A small, largely helical protein poses a mixed chemical problem: its oily methionines and leucines lie among charged and amide side chains, so a partner must cover the former without stranding the latter. The target here is a dehydrogenase from Ferroplasmaceae, possibly just one domain, and the binder is a 118-residue nanobody. All structures and changes in binding are computed, and no measurement has confirmed them.

Target sequence: MSEILEIAKMDPEKRKDEMLKLLGEILKQDDNTKVSTMKNLIMEMSKADDKTYIGLCTTNMTIASSLPDNQLSAFVSLRMRANSELPDDIKSRDMKMIQETLNELPADVKQRMMKFMGN

Starting nanobody: QVQLQESGGGLVQPGGSLRLSCIASGRTSSTFDYGWFRQVPGKERTFVSGINGKDGSTYYVNSVKGRFTISRDRAKNTVYLQMNSLKPEDTAVYYCAAFDLKTLKNYWGQGTQVTVSS

Structure prediction before any mutation:
């Protein structure tokens, strides 16, 4: 379960590669398993300080922004559904970390993410 | 609830100019990000230009840099896209978008057609 936190400690390029592998494995799962796996991932991220959490979100959004529109849309839907099913305190912090990450992203990544958030 | 209303589209010759307007109304915020997207039939809606709600910084896709300018009139709650040196490949329906970073909601206008043809 600290796999995500170990990924967070890697240099940016290795972190990107490992996150891509992790996200790829999640996306192969059936719909219910995907949501459970994503929720567990966020629960592990919630053990990190804000800087680490934002760093992971930055990496994740950067990867997702390079996906075709249909895959990015599916990823955003999964991510937000998992958030909505979290305990209230963890959900609230997750929303704050997402907001702070979006504020710091390069404009092209931010605009790609924003296209599919809020539907 | 937020409503966006685009105007200013039309038919123009290659090399011509158009200015699109987007009036925002309803429960708007001075901190909303705004952007212009465009869509060609059969394709996905793609980013054109954006303006940051907090610091006013602007962003452009490479294919429009130097030709398009996004701007905002806060007093009129209006966002503009000045489109110069228009090319046939700029032909699309142009949509205004607003993004509320606090709620992670986005809002879209109805679109305005821009056609660049001789």
């Amino acid at each position: 379960m600290s796999e995500i936190l170990e990924i967070a400690k890697m240099d940016p390029e290795k972190r990107k590669d490992e996150m891509l592998k992790l996200l790829g494995e999640i996306l192969k799962q059936d719909d219910n398993t995907k949501v459970s796996t994503m929720k567990n991932l966020i629960m592990e991220m919630s053990k990190a300080d804000d800087k680490t959490y934002i760093g992971l979100c930055t990496t994740n959004m950067t990867i997702a922004s390079s996906l075709p529109d249909n895959q990015l849309s599916a990823f955003v839907s999964l991510r937000m559904r998992a958030n909505s099913e979290l305990p209230d305190d963890i959900k609230s912090r997750d929303m704050k970390m997402i907001q702070e990450t979006l504020n710091e992203l390069p404009a092209d990544v931010k605009q790609r993410m924003m296209k599919f958030m809020g539907n | 609830q937020v409503q966006l209303q685009e105007s200013g589209g039309g038919l123009v010759q290659p090399g011509g100019s158009l200015r699109l307007s987007c009036i925002a109304s309803g429960r708007t915020s001075s901190t909303f990000d705004y952007g212009w997207f465009r869509q060609v039939p059969g394709k996905e809606r793609t980013f054109v230009s954006g303006i940051n709600g907090k610091d006013g910084s602007t962003y452009y896709v490479n294919s429009v840099k130097g030709r398009f300018t996004i701007s905002r009139d806060r007093a009129k709650n209006t966002v503009y896209l000045q489109m110069n040196s228009l090319k046939p490949e700029d032909t699309a329906v142009y949509y205004c978008a607003a993004f509320d970073l606090k709620t992670l909601k986005n809002y879209w206008g109805q679109g305005t057609q821009v056609t660049v043809s001789s």

Numbering runs sequentially along each chain, not by an antibody scheme. Residues belong to the binder unless marked as the target's. Each mutant is built on the reference, the best design so far, and compared with it. The first reference is the starting nanobody, which the model cannot place reliably.

What does Tyr59Phe + Leu101Ile do?

Prediction: The mutant outperforms the start in silico and becomes the reference. A defined complex appears, with Phe59 in CDR2 against target Ala107 and Asp108, and Ile101 in CDR3 against target Gln99, Leu102 and Asn103. Neither swap can be credited alone.

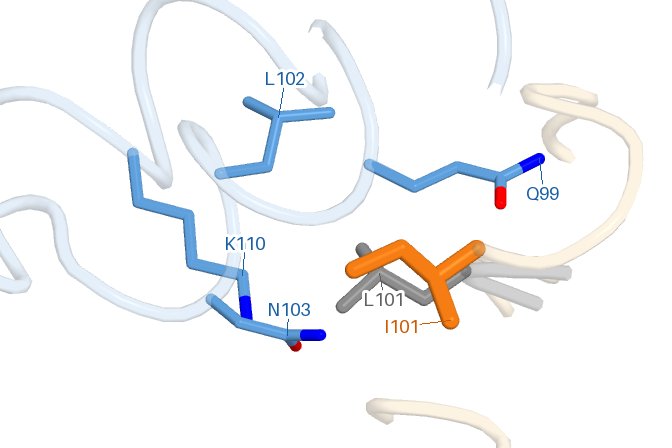
Leu101Ile beside target Gln99, Leu102, Asn103 and Lys110, with the old side chain gray, the new one orange and target residues blue. Here and below, any dashes link polar atoms that lie close in one sampled model; the text counts only contacts that most of the models share.

How does Phe59His + Thr103Lys fare?

Prediction: The calculation strongly disfavors it, and the placement becomes uncertain. Histidine puts a smaller, polar ring where Phe59 covers target Ala107 and Asp108. Thr103, in CDR3, has no lasting contact to lose, so suspicion falls tentatively on the histidine.

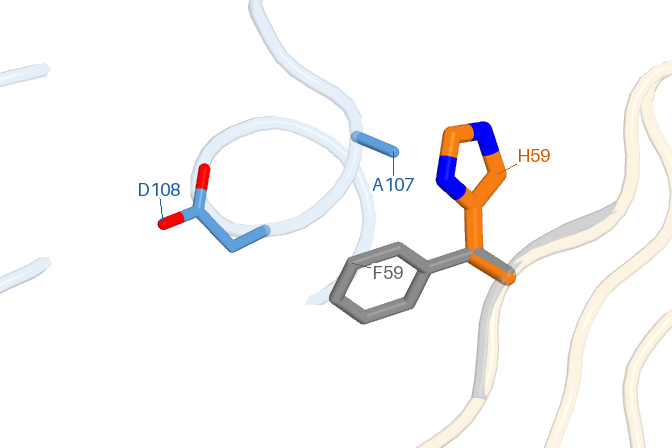
Phe59His near target Ala107 and Asp108, overlaid on the reference pose.

What about Tyr34Met + Ile101Tyr?

Prediction: It outperforms by a wide margin in silico, and both swaps are kept. Tyr101 still lies against target Leu102 and Asn103, but adds a hydrogen bond to target Lys110 and another, through its backbone, to target Gln99. Further along CDR3, Asn106 gains contact with target Met114 and a backbone pairing with target Met117, while some earlier hydrogen bonds disappear. Position 34, in CDR1, has no steady contact before or after, so Tyr101 is the likelier cause, though an indirect effect remains possible.

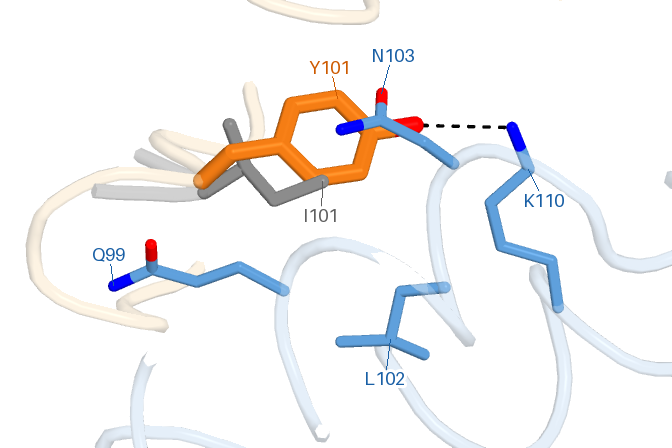
Ile101Tyr with target Gln99, Leu102, Asn103 and Lys110.

What happens with Phe99Val?

Prediction: The mutant underperforms badly in silico and has no dependable placement. Phe99, in CDR3, spans target Leu102, Met114 and Met117. Methionine's polarizable sulfur suits an aromatic neighbor, and valine is probably too short to bridge this patch.

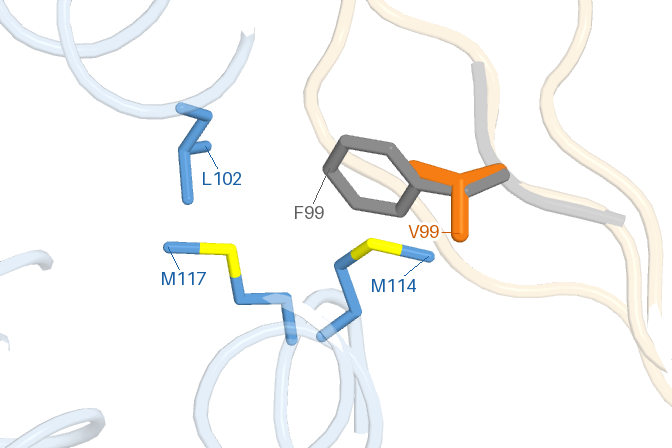
Phe99Val near target Leu102, Met114 and Met117, overlaid on the reference pose.

How does Phe59Leu + Leu104Arg compare?

Prediction: It is heavily disfavored by the calculation, with no settled complex. Leu104, in CDR3, nestles among target Met80, Met95 and Ile98, a greasy setting for arginine's charge. Position 59 also loses its ring, so the blame cannot be divided.

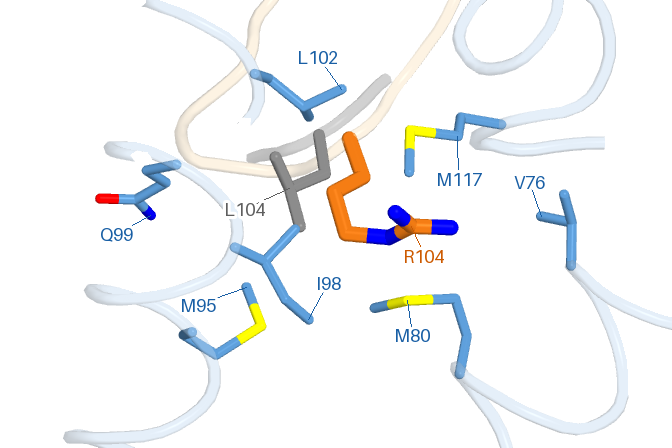
Leu104Arg near target Met80, Met95, Ile98 and their neighbors, overlaid on the reference pose.

What does Thr103Lys do alone?

Prediction: The calculation favors it, and it joins the reference. Where threonine makes no steady contact, lysine just grazes target Met95, and nearby Lys105 gains a hydrogen bond to the backbone of target Gly118. The benefit may be indirect. It also points to His59 as the earlier trouble, although the background has since changed.

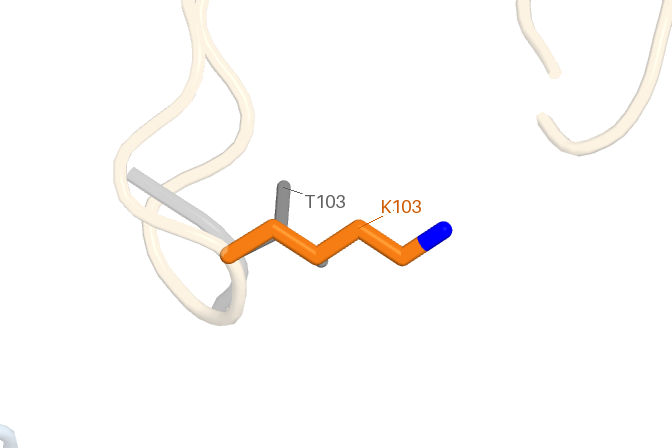
Thr103Lys, with no target residue close enough to be drawn.

What follows from Phe99Tyr + Leu104Met?

Prediction: This mutant greatly underperforms in silico, and the model is unsure where it sits. Tyrosine brings a hydroxyl to the nonpolar patch around target Met114, while methionine replaces the branched leucine beside target Ile98 with a floppier chain. Either could be responsible.

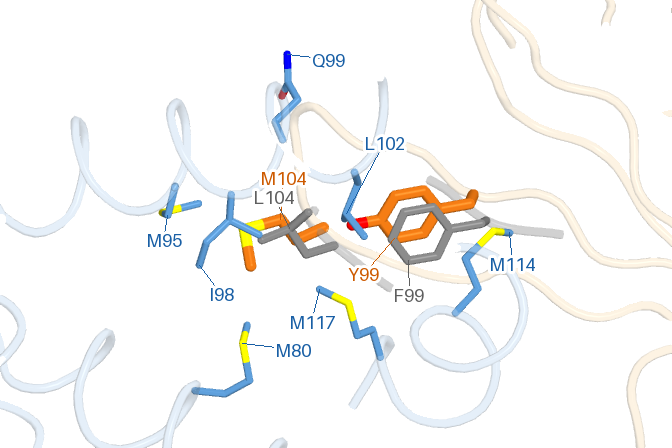
Phe99Tyr + Leu104Met with target Met80, Met95, Ile98, Leu102, Met114 and Met117.

And Lys102Thr + Leu104Val?

Prediction: The pair is disfavored by the calculation. Position 102 in CDR3 keeps its hydrogen bond to target Gln99, which uses the binder's backbone. Val104 retains target Met95 and Ile98 and picks up target Met117, but loses target Met80 and Gln99. Its shorter reach is a plausible cause.

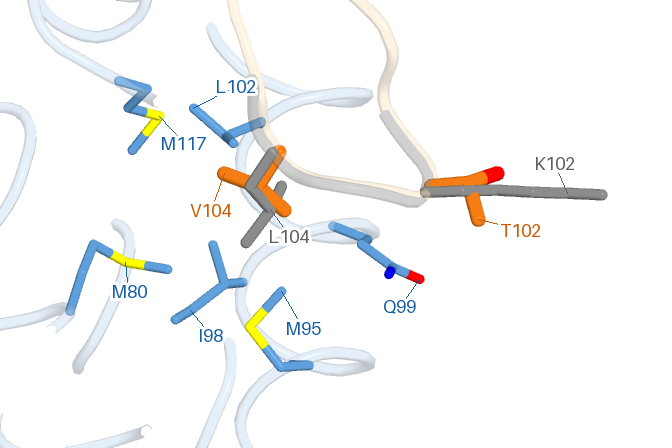
Lys102Thr + Leu104Val with target Met80, Met95, Ile98, Gln99, Leu102 and Met117.

Where does Phe99Leu + Tyr101Phe land?

Prediction: It underperforms sharply in silico, with no trustworthy arrangement. Leucine removes the ring facing the target's methionines, and phenylalanine lacks the hydroxyl that bonds to target Lys110. Hydrophobicity alone seems insufficient for at least one position.

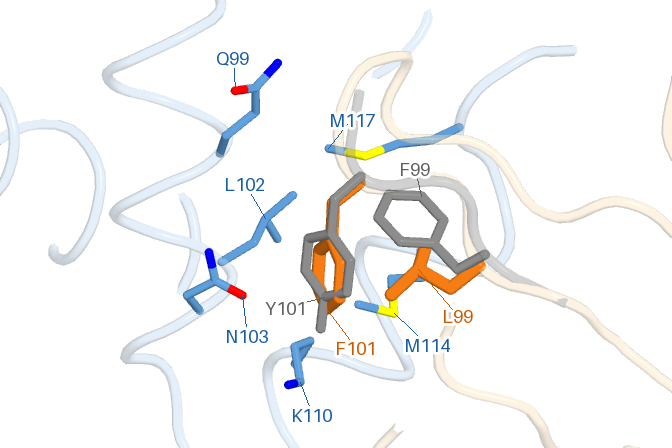
Phe99Leu + Tyr101Phe near target Leu102, Lys110, Met114 and Met117, overlaid on the reference pose.

What is the effect of Asp33Gln?

Prediction: The calculation strongly disfavors it and no longer places the binder reliably. Asp33, in CDR1, forms a salt bridge with target Lys110 and touches target Met114. Glutamine is longer and neutral, which suggests that the charge, the short reach or both matter.

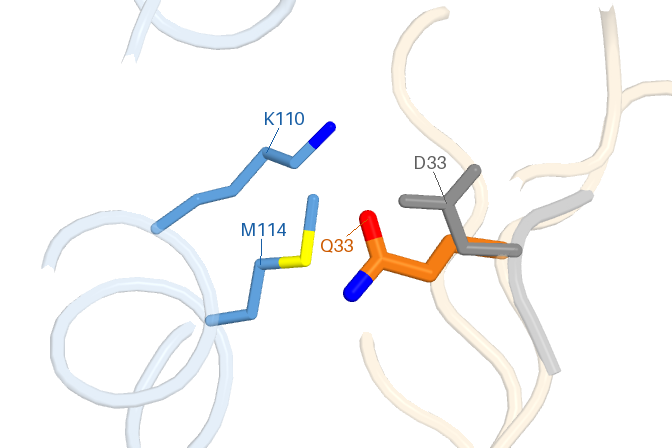
Asp33Gln near target Lys110 and Met114, overlaid on the reference pose.

How does Tyr101Leu perform?

Prediction: It underperforms by a large margin in silico. Leucine still meets target Leu102 and Asn103, but both hydrogen bonds and the contact with target Met114 are gone. Phe99 also leaves target Leu102, and Asn106 lets go of target Met114 and Met117. Tyrosine therefore appears to steady the wider loop.

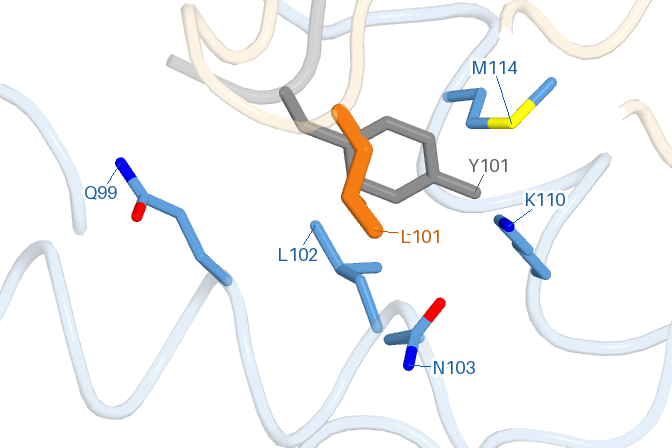
Tyr101Leu with target Gln99, Leu102, Asn103, Lys110 and Met114.

What comes of Asn106Tyr?

Prediction: It is severely disfavored by the calculation, leaving the docking in doubt. Asn106 rests on target Met114 and pairs its backbone with target Met117. Tyrosine has the same backbone atoms, but its bulk may prevent so close an approach.

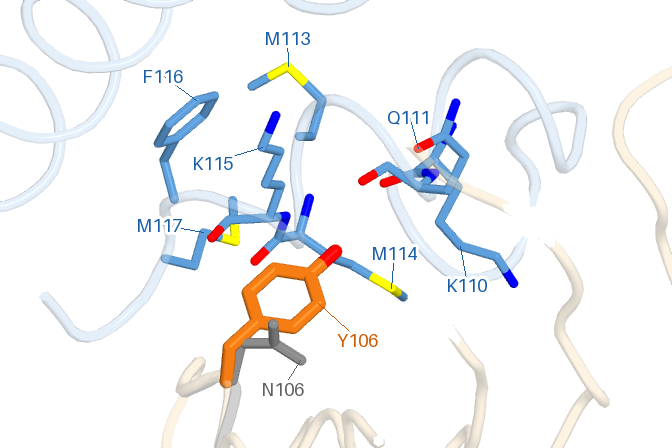
Asn106Tyr near target Met114, Lys115, Met117 and their neighbors, overlaid on the reference pose.

What about Leu104Tyr?

Prediction: This mutant greatly underperforms in silico and finds no stable placement. Leucine fits among target Met80, Met95, Ile98 and Gln99, where a rigid ring with a polar tip may be too large or too hard to bury.

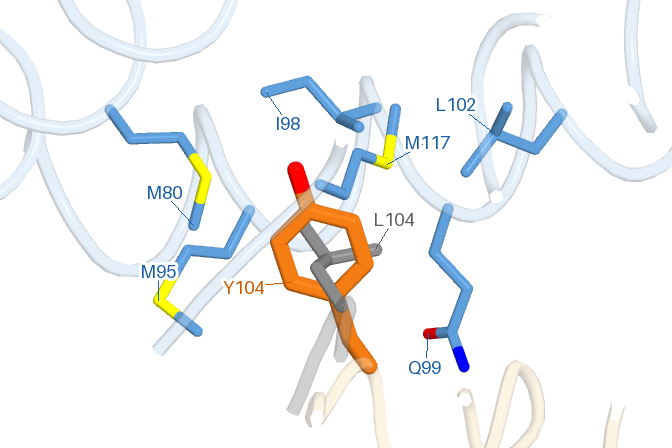
Leu104Tyr with target Met80, Met95, Ile98, Gln99, Leu102 and Met117.

How does Asp33Leu + Tyr101Trp turn out?

Prediction: The calculation disfavors it heavily, and the complex is poorly defined. Both polar partners of target Lys110, the carboxylate and the hydroxyl, are removed together. Tryptophan's bulk could add to the cost.

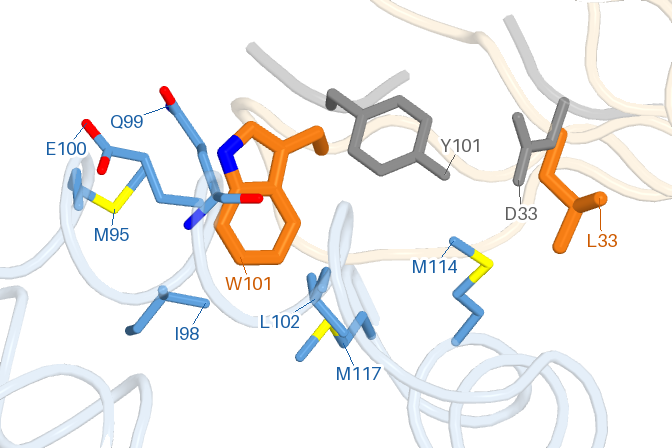
Asp33Leu + Tyr101Trp near target Gln99, Leu102, Met114 and Met117, overlaid on the reference pose.

What does Phe59Gly + Leu104Phe bring?

Prediction: It underperforms badly in silico, without a credible docking. Glycine leaves no side chain to cover target Ala107 and Asp108, while phenylalanine may crowd the space beside target Met80 and Met95. The two effects cannot be separated.

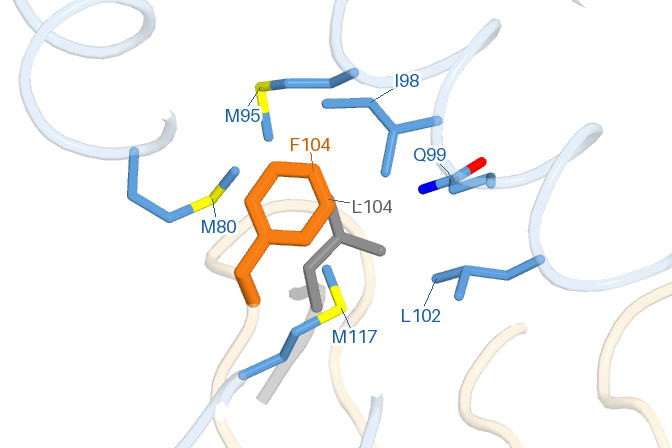
Leu104Phe with target Met80, Met95, Ile98, Gln99, Leu102 and Met117.

And Phe59Trp + Tyr101Lys?

Prediction: The pair is strongly disfavored by the calculation, and its position is unresolved. Lysine replaces the hydrogen-bond partner of target Lys110 with a like charge, a plausible source of repulsion. Whether the larger ring at 59 would be tolerated alone is unknown.

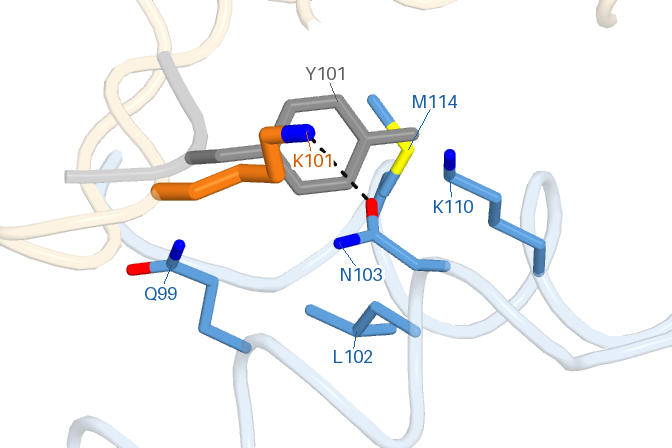
Tyr101Lys with target Gln99, Leu102, Asn103, Lys110 and Met114.

How does Asp33Phe + Tyr101Asp fare?

Prediction: It underperforms markedly in silico, with no reliable complex. An acid and a ring are still present, but in exchanged places. Asp101 probably cannot replace both the original salt bridge to target Lys110 and tyrosine's cover over target Leu102.

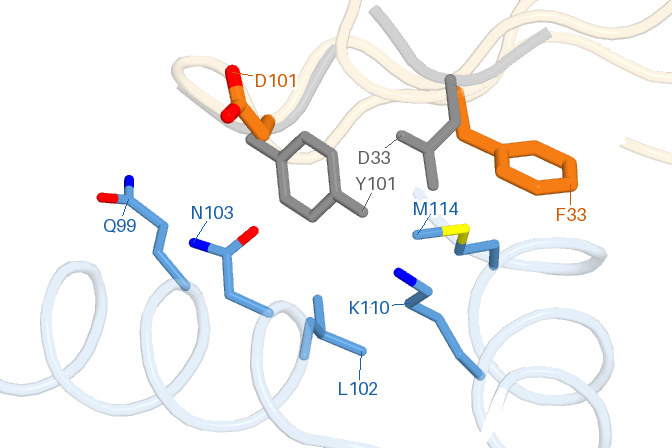
Asp33Phe + Tyr101Asp near target Gln99, Leu102, Asn103, Lys110 and Met114, overlaid on the reference pose.

What happens with Phe99Pro?

Prediction: The calculation strongly disfavors it. The binder docks differently, with Pro99 against target Ala74 and Ser77 instead of target Leu102, Met114 and Met117. Proline removes the aromatic surface and constrains the backbone, and either change might dislodge CDR3.

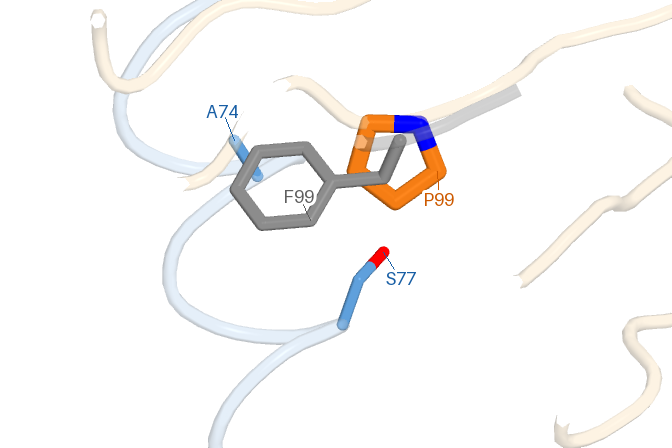
Phe99Pro with target Ala74 and Ser77, the reference binder overlaid on the mutant's pose.

What does Phe59Tyr do?

Prediction: It performs on a par with the reference in silico, so Phe59 stays. Tyrosine keeps the contact with target Ala107 but not with target Asp108. Either ring seems to serve, hinting that the first mutant's gain owed more to Leu101Ile.

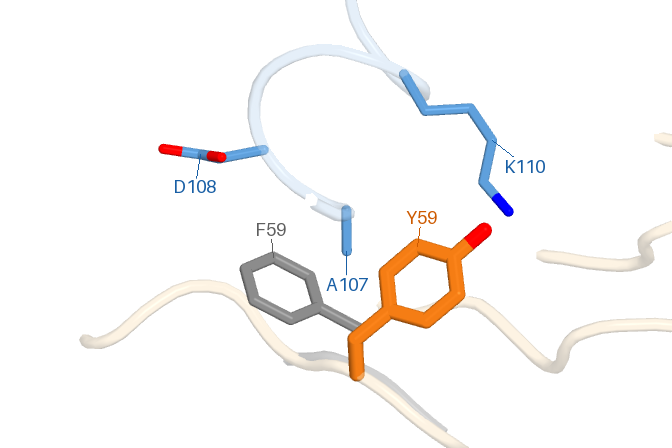
Phe59Tyr with target Ala107, Asp108 and Lys110.

The best design overall carries Tyr34Met + Tyr59Phe + Leu101Tyr + Thr103Lys. It far outperforms the start in silico, and its interface is modelled with confidence.

Final nanobody: QVQLQESGGGLVQPGGSLRLSCIASGRTSSTFDMGWFRQVPGKERTFVSGINGKDGSTFYVNSVKGRFTISRDRAKNTVYLQMNSLKPEDTAVYYCAAFDYKKLKNYWGQGTQVTVSS

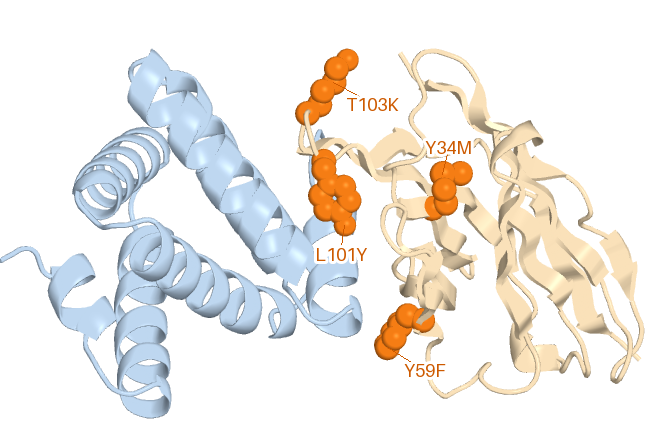
The whole final complex, with the target pale blue, the binder pale orange and side chains that differ from the start as orange spheres.

What does this target want from a binder?

The predictions favor a CDR3 that matches the nonpolar surface closely, with Phe99 across target Leu102, Met114 and Met117, and Leu104 among target Met80, Met95 and Ile98. For target Lys110 they favor two partners: the short acid Asp33, and Tyr101, which combines a ring with a hydroxyl. Compact Asn106 allows backbone pairing with target Met117, lysine is preferred to threonine at 103, and position 59 takes phenylalanine or tyrosine.

The framework also contributes in the model, with Phe37, Arg45 and Trp108 meeting target Lys115 and Phe47 meeting target Gln111, while Glu44 sits near the like-charged target Asp69. None of these positions is tested here.

The calculations argue against small side chains at 99, leucine at 101, bulk at 104 or 106, and loss of the acid at 33. On the weaker evidence of paired swaps, they also discourage shortening 104 or placing a charge at 101 or 104.